# Fitting an antibody to the loops of archaeal eS27

Loops leave backbone groups exposed, and a binder that displaces their water must offer hydrogen bonds in return while fitting around nearby side chains. That was the problem posed by this site on archaeal small ribosomal subunit protein eS27, which mixed polar and hydrophobic surface. All structures and outcomes here were computed, not measured.

Target sequence: MNMWEKIIPKPKSRFLQVRCPDCGNEQIIFSHAASIVHCNICGAILAEPRGGKAKIKGEIVRVLE

Starting antibody Fv: VH: EVQLVESGGGLVQPGGSLRLSCAASGFTFSRKPMNWVRQAPGKGLEWVSYISRKGHITYYADSVKGRFTISRDNAKNSLYLQMNSLRAEDTAVYYCARQEFRKEGGPPIIYLEYWGQGTLVTVSS VL: DIVMTQSPLSLPVTPGEPASISCRSSQSLVDDNGNNRLDWYLQKPGQSPQLLIYLASNRFSGVPDRFSGSGSGTDFTLKISRVEAEDVGVYYCMQQALSYTFGQGTRLEIK

Here is the predicted structure of the unmutated complex.
Amino acid sequence: MNMWEKIIPKPKSRFLQVRCPDCGNEQIIFSHAASIVHCNICGAILAEPRGGKAKIKGEIVRVLE
Amino acid sequence: EVQLVESGGGLVQPGGSLRLSCAASGFTFSRKPMNWVRQAPGKGLEWVSYISRKGHITYYADSVKGRFTISRDNAKNSLYLQMNSLRAEDTAVYYCARQEFRKEGGPPIIYLEYWGQGTLVTVSS
Amino acid sequence: DIVMTQSPLSLPVTPGEPASISCRSSQSLVDDNGNNRLDWYLQKPGQSPQLLIYLASNRFSGVPDRFSGSGSGTDFTLKISRVEAEDVGVYYCMQQALSYTFGQGTRLEIK
Repeated sequence: MNMWEKIIPKPKSRFLQVRCPDCGNEQIIFSHAASIVHCNICGAILAEPRGGKAKIKGEIVRVLE
Repeated sequence: EVQLVESGGGLVQPGGSLRLSCAASGFTFSRKPMNWVRQAPGKGLEWVSYISRKGHITYYADSVKGRFTISRDNAKNSLYLQMNSLRAEDTAVYYCARQEFRKEGGPPIIYLEYWGQGTLVTVSS
Repeated sequence: DIVMTQSPLSLPVTPGEPASISCRSSQSLVDDNGNNRLDWYLQKPGQSPQLLIYLASNRFSGVPDRFSGSGSGTDFTLKISRVEAEDVGVYYCMQQALSYTFGQGTRLEIK
């Protein structure tokens, strides 16, 4: 790790297991999704991109490493 | 036959409020996400808002966020748009549109297939 | 907000000749799976918009093969190899990567 990285904190990203509130499907969503993520079964919008950490619109069941 | 019929448009002063309705028939309304799309006079289409099939998820264009609220009543086959703090730039024909979701062996296809005929909202002093 | 810019806004075409419509976005439309989240719609006179091309280059079911889409990232093109009278209307690009945003529309007319 260089000196610059010690001064500026890096955002942490994670993979999330998210449950669709409309149909109950669970799928893996990147915490920093750069685009809209739809439910694979019903098409509901589960993630809204924000330029960094996305807004997750479903229930986060667990955080994956 | 799929039908979507908007109502509730009219003339309103800046800063006022208006509630639009969209009556759906000819399909299982509770299984389809819905959208509002508007078209200002002489302009192109502008997406306004989205609501998921059971209403648990909503999404808004930045231009209306905090002023407009999309909702649905699946028992009444009805979609709504509550519009508050109206501005002149909100003047448009407002359409409701049914969102489709198809998987045909590749990435899912998400698009707007059925549209209503629209209701005119005029925001003027 | 993401800005979608189409050109030209008006496109008179002689029947049987090709047509090309450009769409540019202010930000990349590539999603986390590498797909370009850009669609093309046609609104014929008196009709609702109908999907022509999805994910930049895929023709939707029932769309004639004279329509083709290309491009990636921020620059996209819809081409019609031979314009027919039934192709008149307003063409919209629409991005669905960041939100849903239409371009201004391109009015295609027979001259």

Numbering is sequential along each chain. Initially, VH CDR-H2 gathered around target P21, D22 and I45, CDR-H3 lay against target H38 and N40 through G43, and VL reached target A34, I36, I45 and P49. Each step was compared with the parent sequence, the best design up to that point.

## Step 1: VH I to F at position 110, VL L to T at position 98

VH I110 rested against target H38, and VL L98 against target P49. Predicted binding for the double variant was level with the parent sequence. Both contacts survived and VH F110 also reached target G43, but VL Y100 lost target I36. Neither substitution was kept.

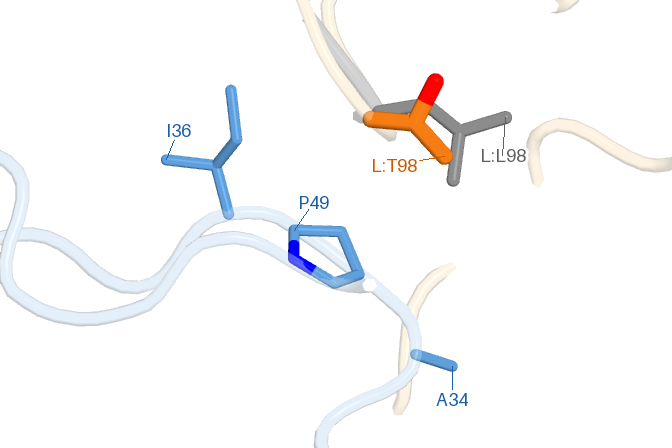
VL L to T at position 98 near target A34, I36 and P49, with the old side chain gray, the new one orange and target residues blue. Dashes in these pictures mark polar contacts in a single prediction; the text goes by what most predictions agree on, which may be fewer bonds.

## Step 2: VH K to R at position 103

VH K103 only grazed target N40. For predicted binding, the substitution was neutral, and it was not kept. Arginine preserved both the positive charge and the marginal contact.

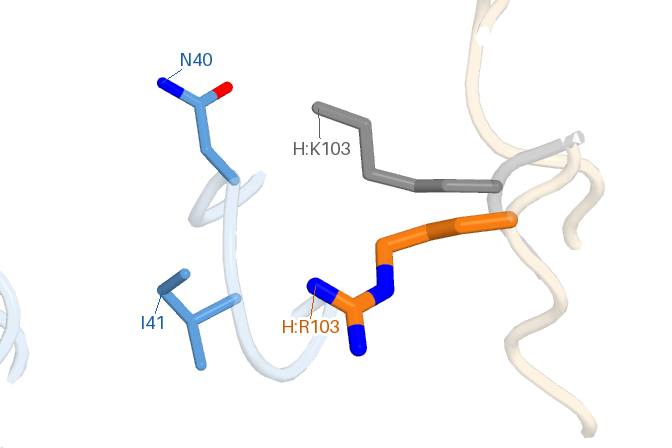
VH K to R at position 103 near target N40 and I41.

## Step 3: VL L to D at position 98

VL L98 leaned on target P49. Here aspartate kept modelled binding steady and was not adopted. It still met the proline, suggesting that this contact did not require a hydrophobic side chain.

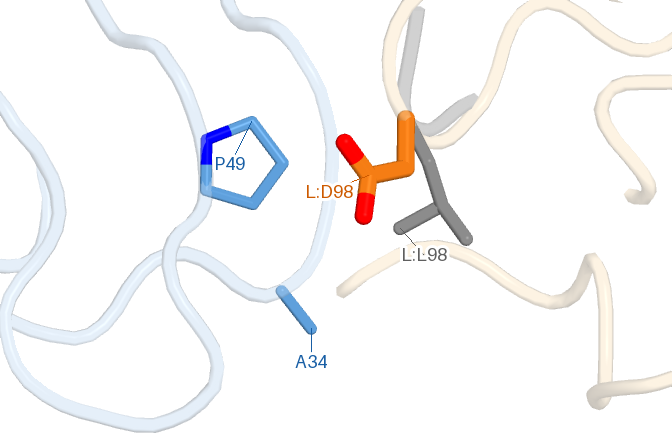
VL L to D at position 98 near target A34 and P49.

## Step 4: VH H to S at position 56

VH H56 lay against target P21 and hydrogen-bonded to its backbone and to target D22. The variant was predicted to bind about as well as the parent sequence, which stayed. Serine lost the backbone bond, and VH F101 lost target N40. Keeping the P21 packing and D22 bond may have sufficed in this background.

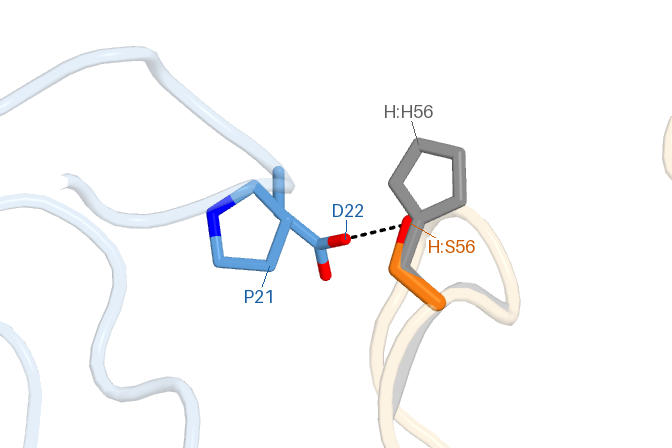
VH H to S at position 56 near target P21 and D22.

## Step 5: VH G to Y at position 55

VH G55 sat at the fringe of target D22. Tyrosine was detrimental to predicted binding and was discarded. It added no firm contact, while VH K54 lost a hydrogen bond to the target D22 backbone. Glycine may have allowed a turn that tyrosine strained.

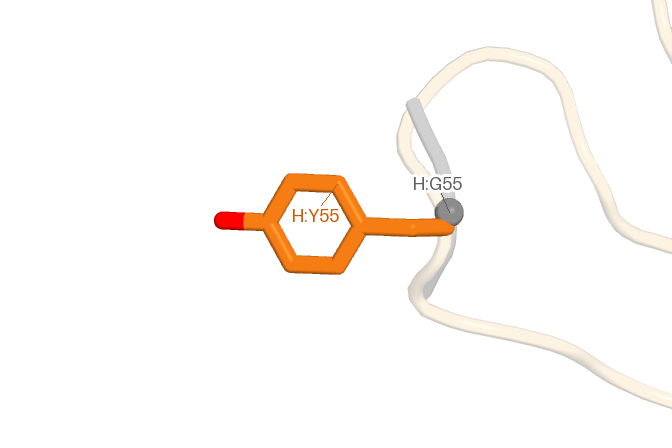
VH G to Y at position 55, with no target residue close enough to draw.

## Step 6: VH Q to A at position 99, VH K to R at position 103

VH Q99 brushed target G43, and VH K103 brushed target N40. Together the substitutions lowered predicted binding and were dropped. VH R103 settled against N40, but VH A99 had no stable target contact. Since arginine alone had been neutral, losing glutamine was the likelier cause.

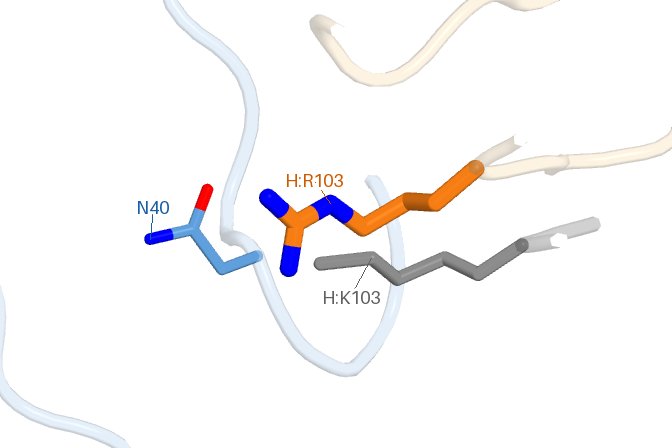
VH K to R at position 103 near target N40.

## Step 7: VH S to H at position 52

VH S52 hydrogen-bonded to target D22. Predicted binding fell far below that of the parent sequence, which stayed. The variant could not be placed reliably on the target. Perhaps the ring crowded a space suited to a small hydroxyl.

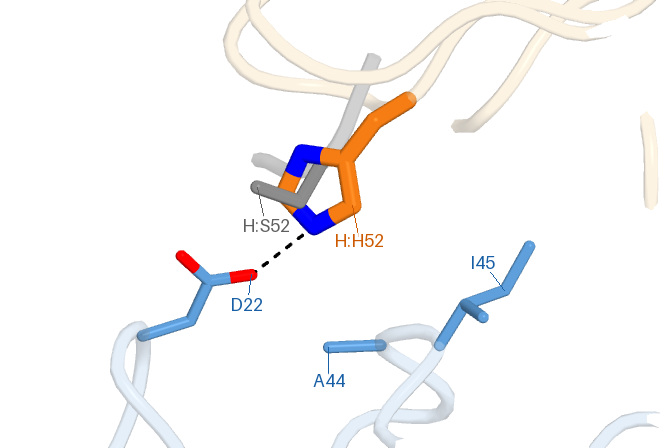
VH S to H at position 52 near target D22, A44 and I45.

## Step 8: VH K to R at position 103, VL L to T at position 98

VH K103 skimmed target N40, and VL L98 met target P49. The pair was beneficial for predicted binding, and both entered the parent sequence. The new residues made the same contacts as the old, while VL Y100 lost target I36. The contacts did not explain the gain, and neither substitution could take sole credit.

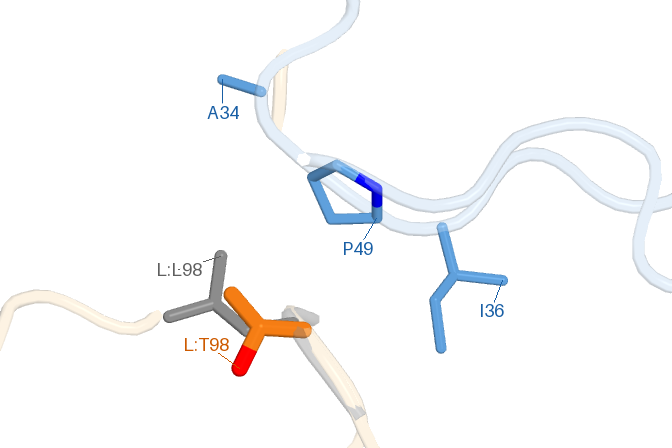
VL L to T at position 98 near target A34, I36 and P49.

## Step 9: VH R to S at position 53, VL T to R at position 98

VH R53 packed against and hydrogen-bonded to target D22, while VL T98 touched target P49. Here the substitutions lowered modelled binding and were rejected. VL R98 kept P49, and VH S53 still bonded to D22 but no longer packed against it. VH K54 lost a bond to the D22 backbone, and VH K65 lost its salt bridge with target E48. Removing positive charge beside an aspartate may have hurt, though neither substitution was tested alone.

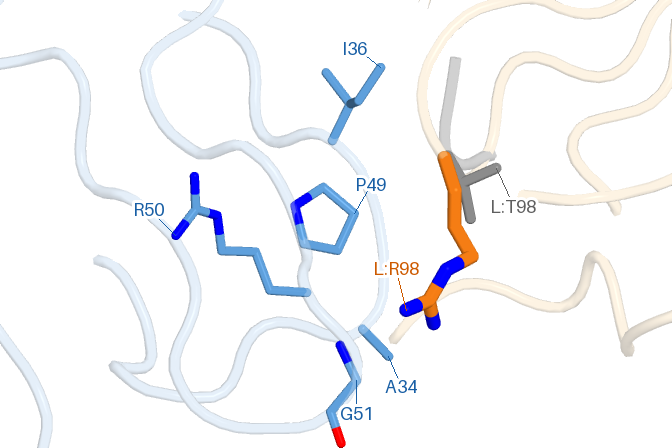
VL T to R at position 98 near target A34, I36, P49, R50 and G51.

## Step 10: VH I to V at position 110

VH I110 lay against target H38. The valine variant showed a predicted gain and became the parent sequence. It kept H38, while VH F101 lost target I41. The shorter side chain may have fitted more easily, but the contacts offered no clear explanation.

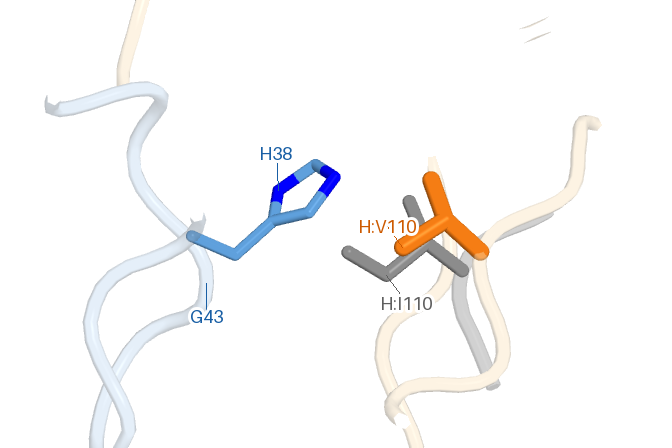
VH I to V at position 110 near target H38 and G43.

## Step 11: VH H to S at position 56

In this parent sequence, VH H56 simply packed against target P21. Serine was detrimental to predicted binding and was not kept. It retained P21 and bonded to target D22, while VH F101 regained target I41, so the contacts did not account for the loss. Set beside step 4, this suggested a dependence on the surrounding sequence.

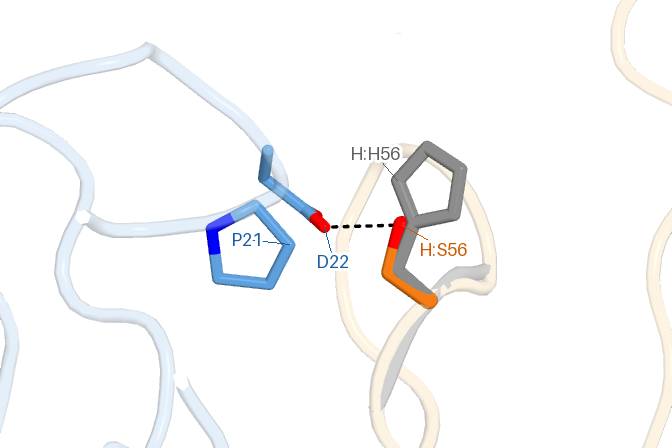
VH H to S at position 56 near target P21 and D22.

## Step 12: VH S to Y at position 52

VH S52 still hydrogen-bonded to target D22. Here tyrosine sharply lowered predicted binding and was rejected. As with histidine, no dependable arrangement emerged. Both rings could form hydrogen bonds, so bulk was the likely problem.

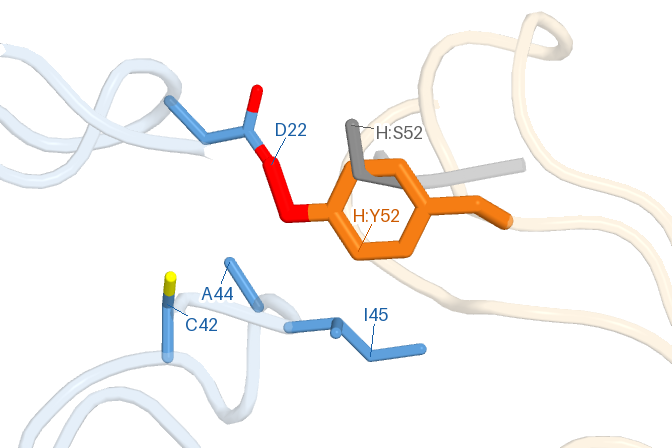
VH S to Y at position 52 near target D22, C42, A44 and I45.

## Step 13: VH P to Q at position 33

VH P33, in CDR-H1, had no lasting target contact. Glutamine gave a predicted gain over the parent sequence and was carried forward. It packed against target G43 and hydrogen-bonded to its backbone, which proline's side chain cannot do. This probably outweighed the loss of the bond from VL D32 to the target A34 backbone.

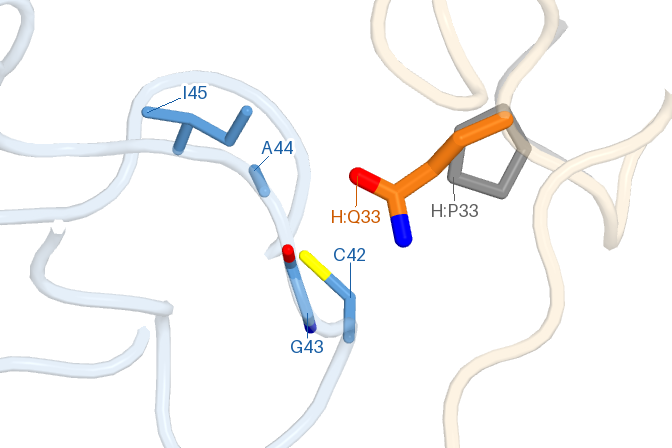
VH P to Q at position 33 near target C42, G43, A44 and I45.

## Step 14: VL Y to F at position 100

VL Y100 now made only glancing contact with target I36 and I45. Phenylalanine was neutral for predicted binding and was not adopted. It packed against I45, VH Q33 and VL D32 gained bonds to the backbone of target A44 and A34 respectively, and VH K65 left the like-charged target R50. These shifts brought no net benefit, but the hydroxyl appeared dispensable.

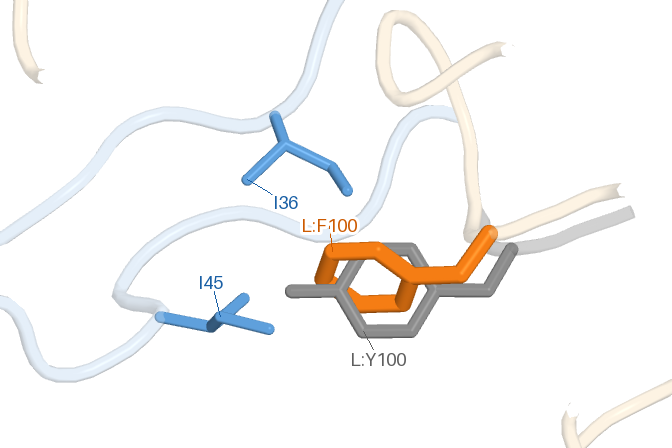
VL Y to F at position 100 near target I36 and I45.

## Step 15: VH Y to F at position 50, VH F to I at position 101

VH Y50 packed against target I45 and bonded to its backbone, while VH F101 covered target N40, C42 and G43. Together the substitutions greatly lowered predicted binding and were discarded. No reliable complex emerged. Losing both a hydroxyl and a flat ring may have loosened the interface, but their shares could not be separated.

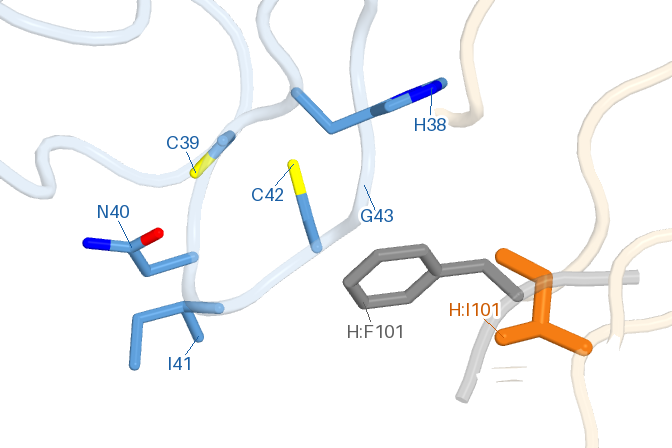
VH F to I at position 101, overlaid on the parent sequence's pose, near target H38 through G43.

## Step 16: VH F to Y at position 101

VH F101 lay across target N40, C42 and G43. The tyrosine variant matched the parent sequence in predicted binding and was not kept. It held those contacts, reached target H38 and bonded to the backbone of target C39 and N40, while VH R103 lost N40. The new bonds may only have repaid the cost of displacing water.

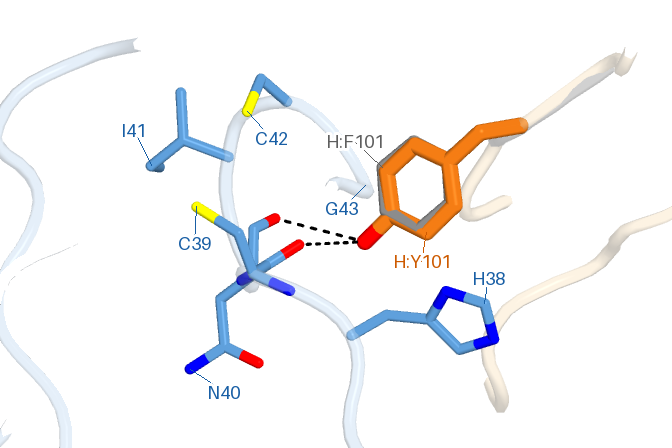
VH F to Y at position 101 near target H38 through G43.

## Step 17: VH Y to F at position 50, VH H to Y at position 56

VH Y50 packed against and bonded to target I45, while VH H56 packed against target P21 and bonded to both P21 and D22. The pair was detrimental to predicted binding and was rejected. Both new rings packed against the target, but both positions lost their hydrogen bonds. The shifts at VH Q33, VH K65 and VL D32 seen in step 14 recurred. The lost bonds probably mattered, though neither substitution was isolated.

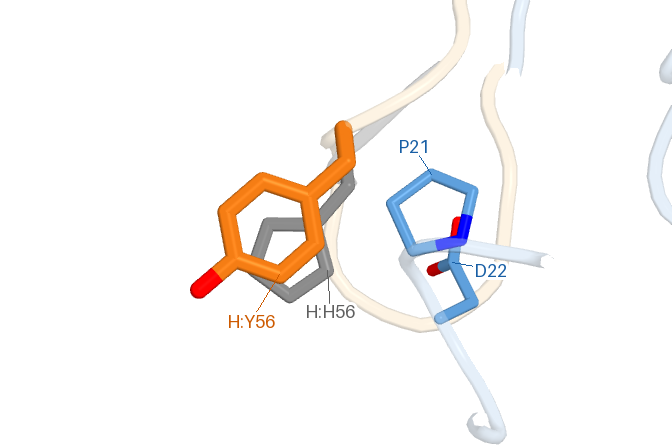
VH H to Y at position 56 near target P21 and D22.

## What this target wants from a binder

The best design came from step 13 and was predicted to bind far better than the start, with a confidently modelled interface. It carried VH Q33, VH V110, VH R103 and VL T98.

Final sequence: VH: EVQLVESGGGLVQPGGSLRLSCAASGFTFSRKQMNWVRQAPGKGLEWVSYISRKGHITYYADSVKGRFTISRDNAKNSLYLQMNSLRAEDTAVYYCARQEFRREGGPPIVYLEYWGQGTLVTVSS VL: DIVMTQSPLSLPVTPGEPASISCRSSQSLVDDNGNNRLDWYLQKPGQSPQLLIYLASNRFSGVPDRFSGSGSGTDFTLKISRVEAEDVGVYYCMQQATSYTFGQGTRLEIK

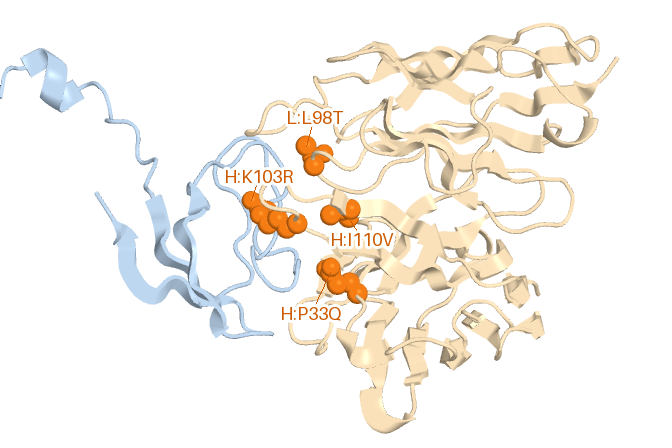
The final complex, with the target pale blue, the binder pale orange and side chains that differ from the start as orange spheres.

The predictions favored a close polar fit around target P21 and D22: small serine at VH 52, glycine at VH 55, and retention of VH R53, K54 and H56. Along the neighboring target loop, they favored glutamine at VH 33 for the G43 backbone, an aromatic ring at VH 101 over N40, C42 and G43, and compact valine at VH 110 against H38. VH Y50 and Y59 supplied both packing and backbone bonds at target I45, while VL A97 paired backbone to backbone with target I36.

VL 98 tolerated varied side chains against target P49, with threonine favored in combination with VH R103. The predictions argued most strongly against rings at VH 52, and also against tyrosine at VH 55. Removing VH Q99 or the VH Y50 hydroxyl looked risky, although each was tested only alongside another substitution.